# Mutating a minibinder against a GIY-YIG nuclease family protein

The target was a GIY-YIG nuclease family protein from Chloroflexota.

Target sequence: MSNGIIATYMVASLQGVLYTGFTVNLRDRIEQHRVGLGGEFSSLYRNSKLVWCEVAESIESAREREAQIKRWRRSKKVWLIERENPYWEDISWKVN

Starting binder: MDKEKAKRLVKEAAKVLIKMFNTEVGTKEFSRLFKEAHRVVAEALEVVGSEELSRQFAIVTPDTEPYEAVSRLISIVESIEEIANQ

Backbone model:
């Protein structure tokens, strides 16, 4: 069985539009972003930046965290990102 | 549920939302895309009949912060897509 990194994450467009998701394998998810695999929104990931992520202990906790963050106003999402990533840099290098 | 209609509406909404995701806020084009996306998502929700997604959708109005509005609509459509593909 694959033991991928389970995580909740946020990606951002060049204009700063945020997308919140979760994944059971963060490395695979980052690669999917680069090659554009996935559902109808796969092209959004191709040029977006991974601006925040949080490793989870289980699928359930990652889903709960995702749902929680999706309910927040943008200002709270921005606060969460900028605590450790004030310049909104692509942090996909950290998941290697 | 009419799965083929839901899938068609998901594709339609996704095209509009992808354009919105890459369109500058405050432009006429962004406003036009918002109105279209909002209409298509509302129609898709009538097809799938989810109370939870309807509550999420109700939060998105013309007064919603534009970046928040796009993010919320994309999330809703992804959830509709999941339901339609079951």
């Amino acid at each position: 069985m694959s033991n991928g990194i389970i995580a909740t994450y946020m990606v951002a467009s060049l204009q700063g539009v945020l997308y919140t998701g979760f994944t059971v394998n963060l490395r695979d998810r980052i690669e999917q972003h680069r090659v554009g695999l996935g559902g109808e929104f796969s092209s959004l990931y191709r040029n977006s930046k991974l601006v925040w992520c949080e490793v989870a202990e289980s699928i359930e906790s990652a889903r709960e965290r995702e749902a929680q963050i999706k309910r927040w106003r943008r200002s709270k999402k921005v606060w969460l990102i900028e605590r450790e990533n004030p310049y909104w840099e692509d942090i996909s290098w950290k998941v290697n | 549920m009419d799965k083929e209609k839901a899938k068609r509406l998901v594709k339609e909404a996704a095209k509009v939302l992808i354009k919105m995701f890459n369109t500058e806020v405050g432009t006429k084009e962004f406003s036009r895309l918002f109105k279209e996306a909002h209409r298509v998502v509302a129609e898709a929700l009538e097809v799938v009949g989810s109370e939870e997604l309807s509550r999420q959708f109700a939060i998105v109005t013309p007064d919603t912060e534009p970046y928040e509005a796009v993010s919320r609509l994309i999330s809703i459509v992804e959830s509709i897509e999941e339901i339609a593909n079951q």

All structures and binding outcomes here were computed predictions, and none came from an assay.

## Candidate 1: A14Y+E78M

For binder mutations A14Y+E78M, the prediction was weaker binding than the starting design, which remained the incumbent. In helix 1, A14 had rested against target E40 and F41. In helix 4, E78 had hydrogen-bonded to target Y19 and Y45. The mutant could not be placed reliably, so its contacts were unknown. Crowding at 14 and lost hydrogen bonds at 78 were both possible causes.

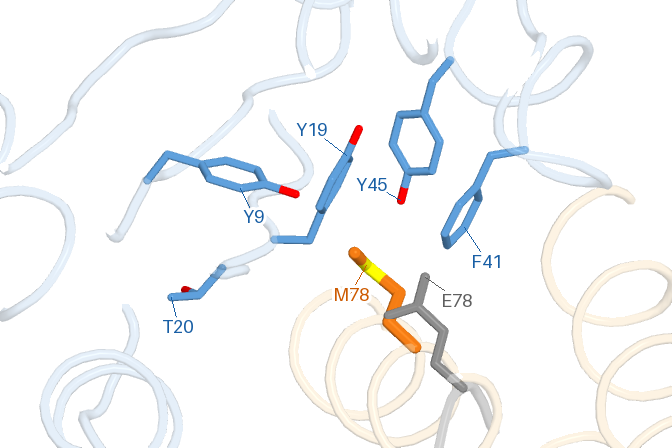
E78M near target Y19, F41 and Y45, with the old side chain gray, the new one orange and target residues blue. These views use one predicted model apiece and draw its polar contacts as dashes; the description keeps to bonds found in a majority of the models.

## Candidate 2: I18W+F21I

I18W+F21I, both in helix 1, was predicted to leave the binder about as potent as the incumbent and was not kept. W18 retained the packing on target F41 and L44 and added a hydrogen bond to the target E40 backbone. I21 touched only target Q15, whereas F21 had covered target S13, V17 and L44. A gain at one position may have offset a loss at the other.

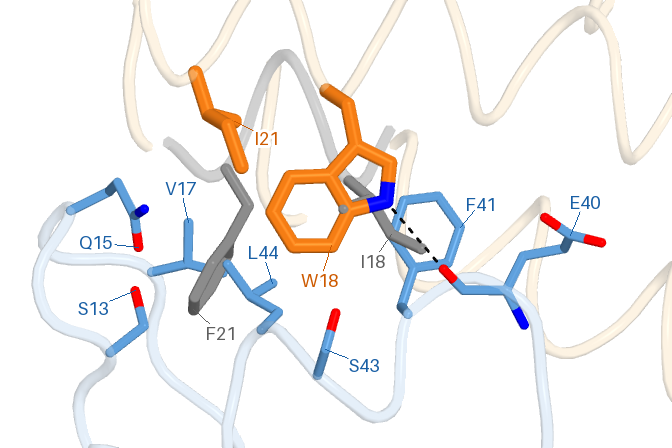
I18W+F21I with target S13, Q15, V17, E40, F41 and L44.

## Candidate 3: A14G+L17I

The modelled interface after A14G+L17I was about as stable as before, so the incumbent stayed. Without alanine's methyl group, binder G14 only grazed target E40 and F41, while I17 met target F41 as leucine had. Binder I74 picked up target Y45, one of several shifts that may have compensated.

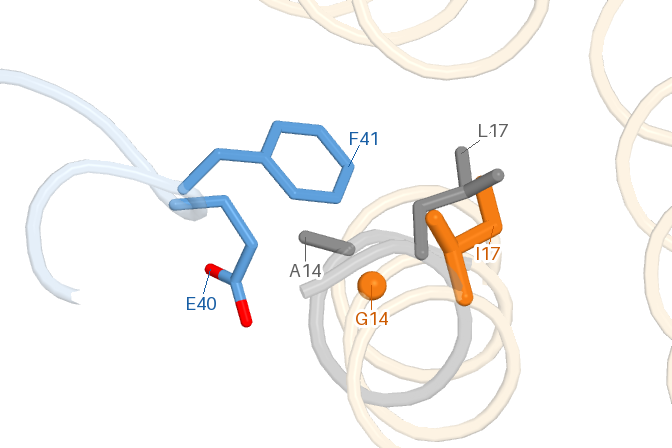
A14G+L17I beside target E40 and F41.

## Candidate 4: E68Q+R72Q

With E68Q+R72Q in helix 4, predicted binding held, and the incumbent was unchanged. Binder position 68 skimmed target W72, R73 and R74 with either side chain. Q72 gave up arginine's hydrogen bonds to the target backbone at K70, R71 and W72, suggesting that they contributed little net stability in this pose.

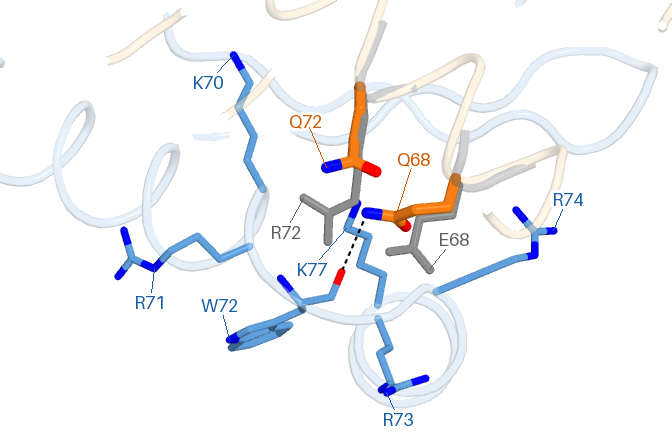
E68Q+R72Q alongside target K70, R71, W72, R73 and R74.

## Candidate 5: V25I+K28R

V25I+K28R was expected to make the binder neither more nor less potent, and was set aside. Binder position 25 sat in a loop and 28 in helix 2. Neither had a lasting contact with the target before or after these conservative swaps.

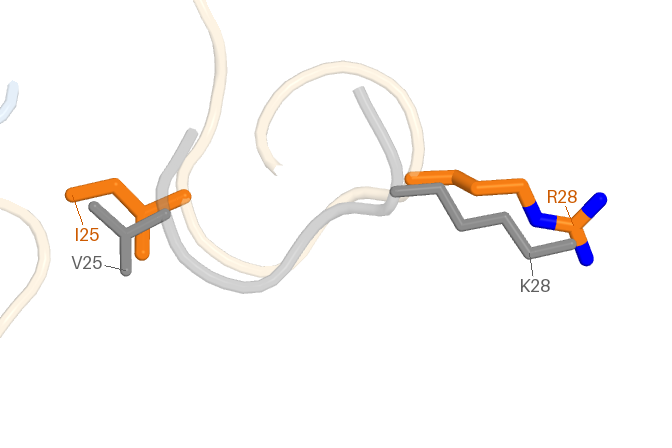
V25I+K28R, with no target residue near enough to draw.

## Candidate 6: V25I

After V25I alone, the computed interface was plausibly as stable as the incumbent's. The slightly larger loop side chain again found no steady partner on the target, and the mutation was not adopted.

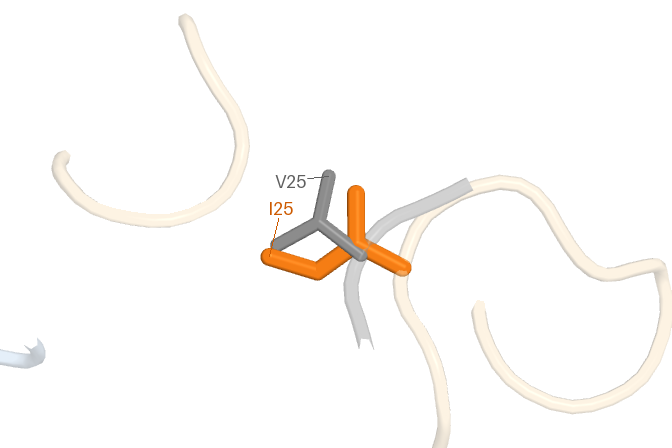
V25I, with no target residue within drawing range.

## Candidate 7: S75D

Next came S75D in helix 4, and predicted binding improved greatly, making this the new incumbent. Serine had hydrogen-bonded to target K70. Aspartate still packed against that lysine but formed a salt bridge with it, and binder Y67 also gained contact with target G16. The likeliest explanation was that a full negative charge suited the lysine's ammonium group better than a neutral hydroxyl did.

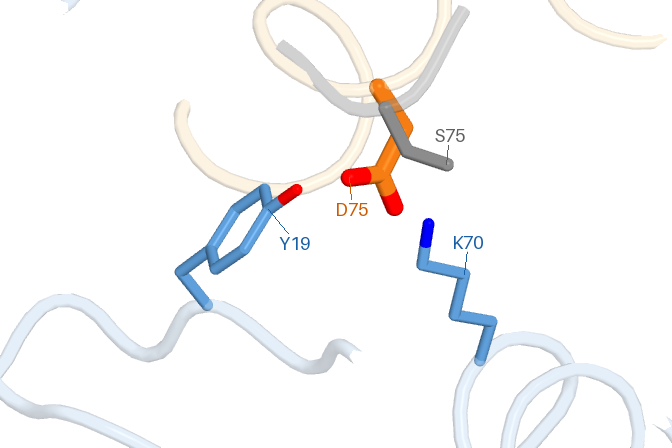
S75D with target Y19 and K70.

## Candidate 8: E24D+E65Q

E24D+E65Q left predicted potency level with the S75D incumbent and was not carried forward. Both binder loop positions stayed on the fringe, 24 brushing target Q15 and 65 brushing target R74. Shortening one acid and neutralizing the other apparently mattered little with so little contact.

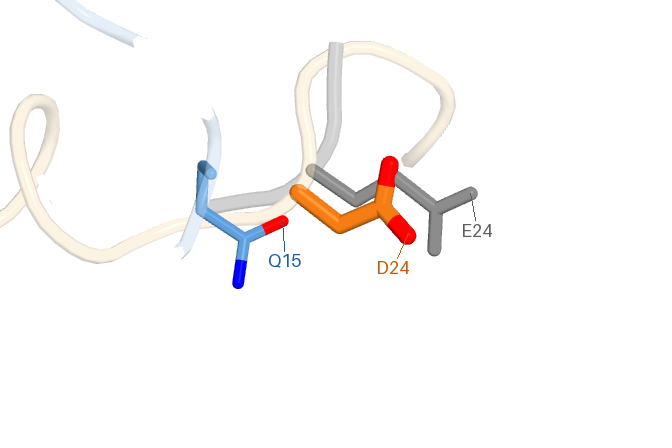
E24D near target Q15.

## Candidate 9: F21M

The interface after F21M was predicted to be less stable, so phenylalanine stayed. Methionine still reached target V17 and L44 but lost the packing on target S13, and its hydrogen bond moved from target S13 to Q15. Binder E78 also lost its hold on target Y19. A flexible chain probably filled this patch less well than a broad, rigid ring.

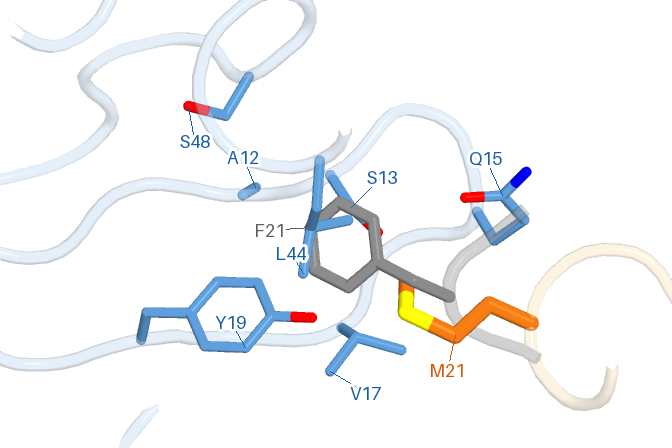
F21M among target S13, Q15, V17, Y19 and L44.

## Candidate 10: A14V+Y67V

For A14V+Y67V, computed binding worsened, and the pair was dropped. V14 kept alanine's partners, target E40 and F41. In helix 4, V67 retained target V17 and R74 but no longer reached target Q15 and G16. The salt bridge from binder D75 to target K70 also disappeared, which may have mattered, though neither mutation could be blamed individually.

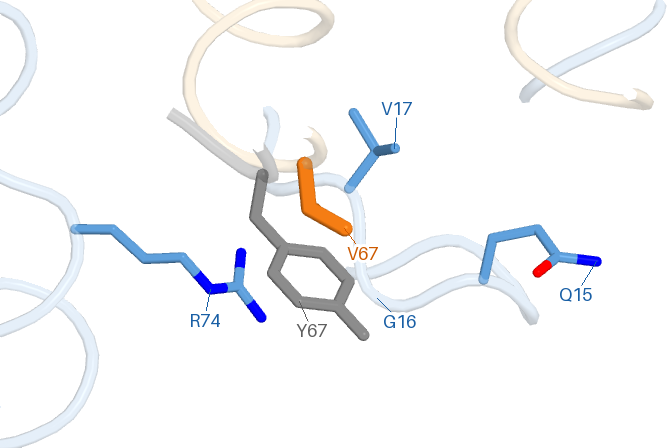
Y67V with target Q15, G16, V17 and R74.

## Candidate 11: E68T

E68T was predicted to make the binder less potent and was rejected. In this incumbent, binder E68 had a salt bridge with target R73 and a hydrogen bond to the target R74 backbone. Short, neutral threonine made neither. Those losses probably explained the contrast with candidate 4, where the glutamate had been only marginally engaged before it was replaced.

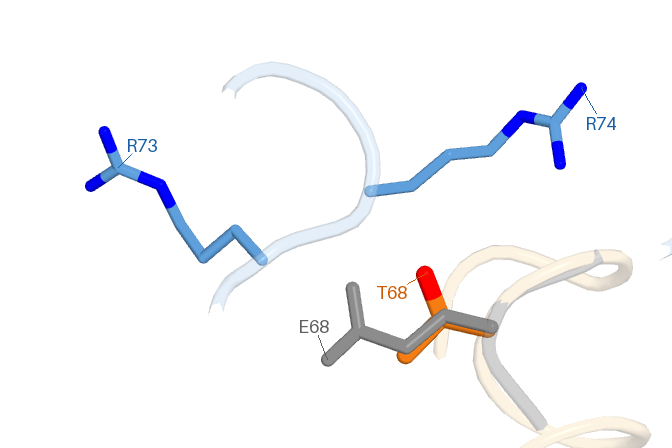
E68T beside target R73 and R74.

## Candidate 12: Y67D+E81Q

The modelled interface after Y67D+E81Q, both in helix 4, was far more stable, and the pair joined S75D in the incumbent. Y67 had lain across target Q15, G16, V17 and R74. D67 instead formed a salt bridge with target R74 and a hydrogen bond to the target L18 backbone. Q81 largely withdrew from target E40, losing a backbone hydrogen bond but also ending a close approach of two acids.

The binder shifted too, bringing its F21 onto target A12 and its E68 onto target K70. Better charge matching was a reasonable explanation, but the two mutations' contributions were not separated.

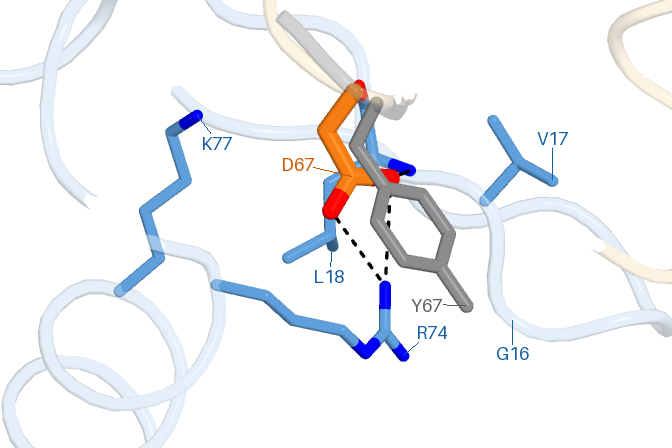
Y67D, with the old binder laid onto the new pose, near target V17, L18, R74 and K77.

## Candidate 13: V10Y+E68K

With V10Y+E68K, predicted binding fell sharply, and the incumbent stood. In helix 1, Y10 packed against target E40, which valine had hardly reached. K68 exchanged glutamate's packing on target K70 and R71 for a hydrogen bond to the latter's backbone, and binder S71 lost its bond to target L18. Placing a lysine against such a basic stretch probably caused repulsion, although Y10 could have contributed to the decline.

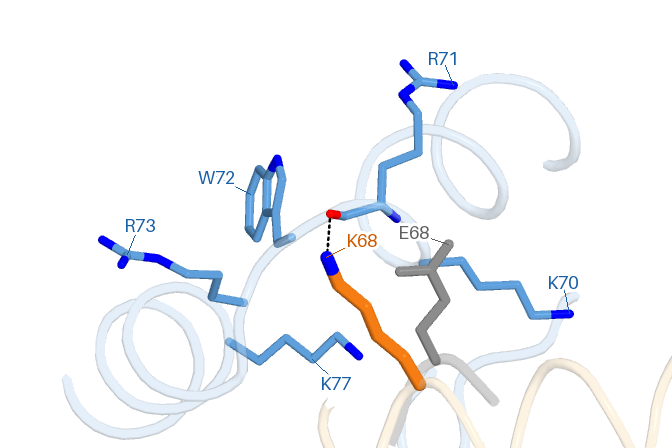
E68K facing target K70, R71, R73 and K77.

## Candidate 14: I18L+S71E

I18L+S71E rendered the binder much less potent in the prediction and was discarded. L18 in the binder kept isoleucine's contacts with target F41 and L44. In helix 4, S71 had hydrogen-bonded to the target backbone at L18 and T20. E71 kept the second bond and gained a salt bridge with target K77, but the first was lost, as was the bond from binder E78 to target Y45. Glutamate may have been too large for this site despite its favorable charge, though it was not tested alone.

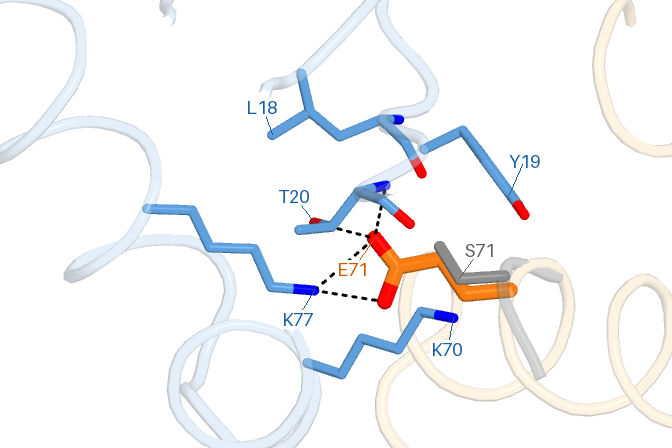
S71E with target L18, Y19, T20, K70 and K77.

## Candidate 15: F21L+E78I

After F21L+E78I, the computed interface was less stable, so neither was kept. Leucine held on to target S13, V17 and L44 but lacked the ring's reach to target A12, Y19 and S48. I78 still touched target F41 but could not replace glutamate's hydrogen bond to target Y45. Either loss could have accounted for the result.

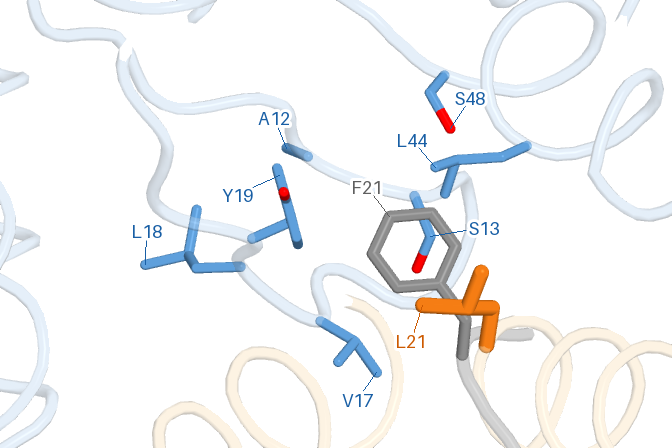
F21L among target A12, S13, V17, Y19, L44 and S48.

## Candidate 16: L17F

The predicted consequence of L17F was weaker binding, and leucine was retained. Both side chains contacted target F41, but their neighbors rearranged. Binder I18 lost target F41 and binder F21 lost target A12 and S48, while binder I74 gained target L44. The extra bulk seemed to disturb the packing along helix 1.

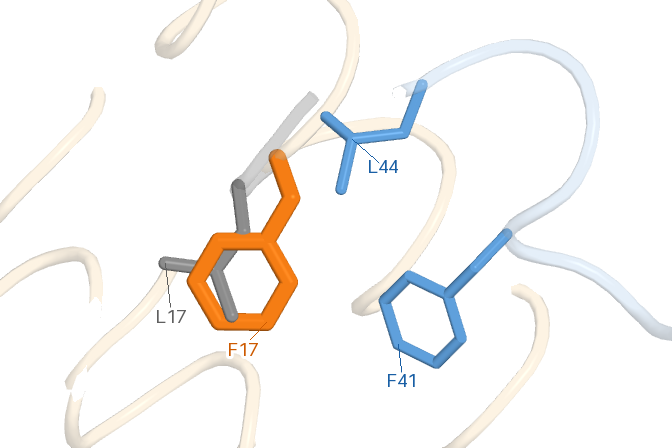
L17F next to target F41 and L44.

## Candidate 17: K11M+E65R

K11M+E65R was expected to lower potency relative to the incumbent and was not adopted. In helix 1, M11 leaned on target E40 as lysine had, but without the complementary charge. In the loop, R65 kept the contact with target R73 while placing two positive charges close together. Both changes plausibly hurt the electrostatics, and a new salt bridge from binder E78 to target R29 did not rescue the pair.

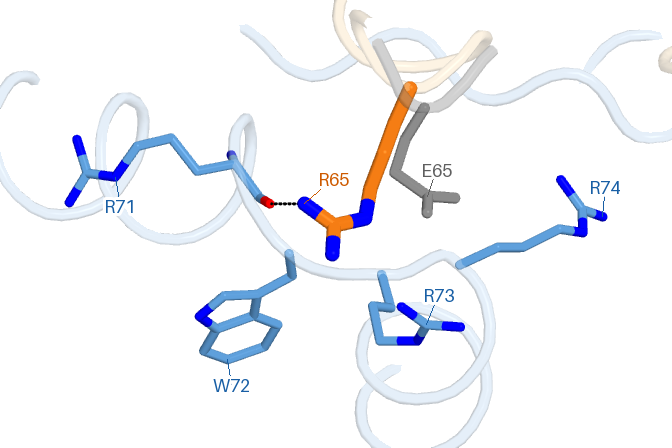
E65R near target R71, W72, R73 and R74.

## Candidate 18: E68Y

The interface after E68Y was modelled as less stable, so glutamate stayed. Tyrosine packed against the same target residues, K70 and R71, so its direct contacts did not explain the result. Removing a negative charge beside this basic patch may have been responsible, along with the lost contact between binder R72 and target K70.

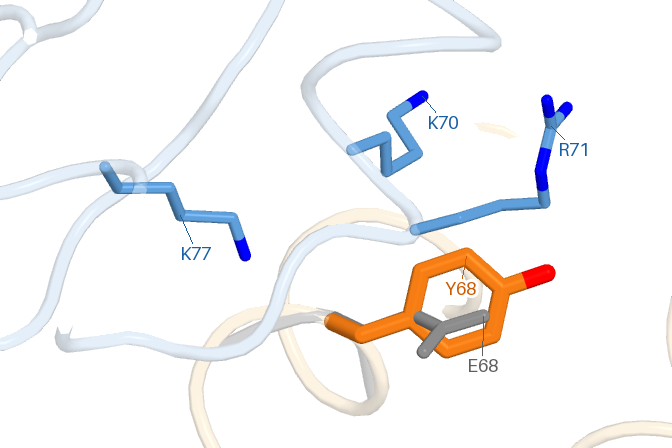
E68Y with target K70, R71 and K77.

## Candidate 19: V25I+Q81E

For V25I+Q81E, predicted binding improved, and this became the incumbent. Binder V25 had by now come just within reach of target V17, and I25 packed against both target V17 and R74. Restored E81 contacted target G39 and E40 and regained the backbone hydrogen bond, despite the nearby like charge. Binder D67 also added packing on target R74 and K77. V25I had been neutral in candidate 6, so the altered pose may have made it useful, but the gain could also have come from E81.

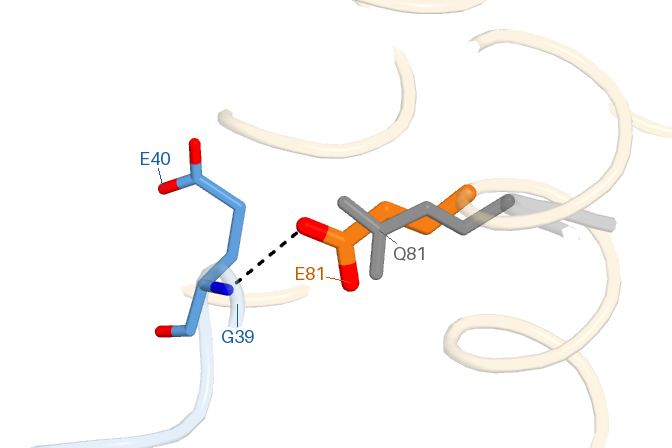
Q81E beside target G39 and E40.

## The best design and what the predictions favored

Candidate 19 was the best overall. It carried V25I+Y67D+S75D relative to the start and was predicted to bind far better, with a confidently modelled interface.

Final binder: MDKEKAKRLVKEAAKVLIKMFNTEIGTKEFSRLFKEAHRVVAEALEVVGSEELSRQFAIVTPDTEPDEAVSRLIDIVESIEEIANQ

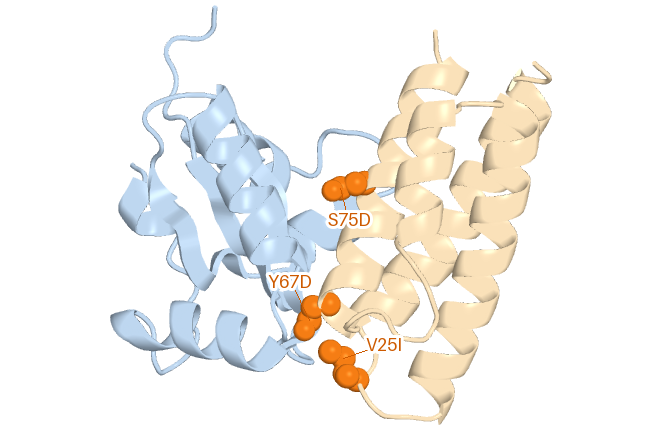
The final complex, with the target pale blue, the binder pale orange and side chains that differ from the start as orange spheres.

Above all, the predictions favored acidic residues on binder helix 4 facing the target's basic stretch. D75, paired with target K70, was the only gain traced to a single mutation. D67, paired with target R74, arrived in a much improved double mutant. E68 was best retained once it had engaged the target.

Around target V17, Y19, F41 and L44, the models favored well-fitted hydrophobic side chains. These were binder A14, L17, I18 and aromatic F21, supported by I25, V70, I74 and V77. Hydrogen bonds completed the interface, from a small S71 to the target backbone, from E78 to target Y45, and from E81 to the target E40 backbone.

The predictions argued against methionine at binder position 21, phenylalanine at 17, and threonine or tyrosine at 68. Less certainly, since the evidence came from pairs, they disfavored positive charges at 65 or 68, a long side chain at 71 and hydrophobic replacements at 78.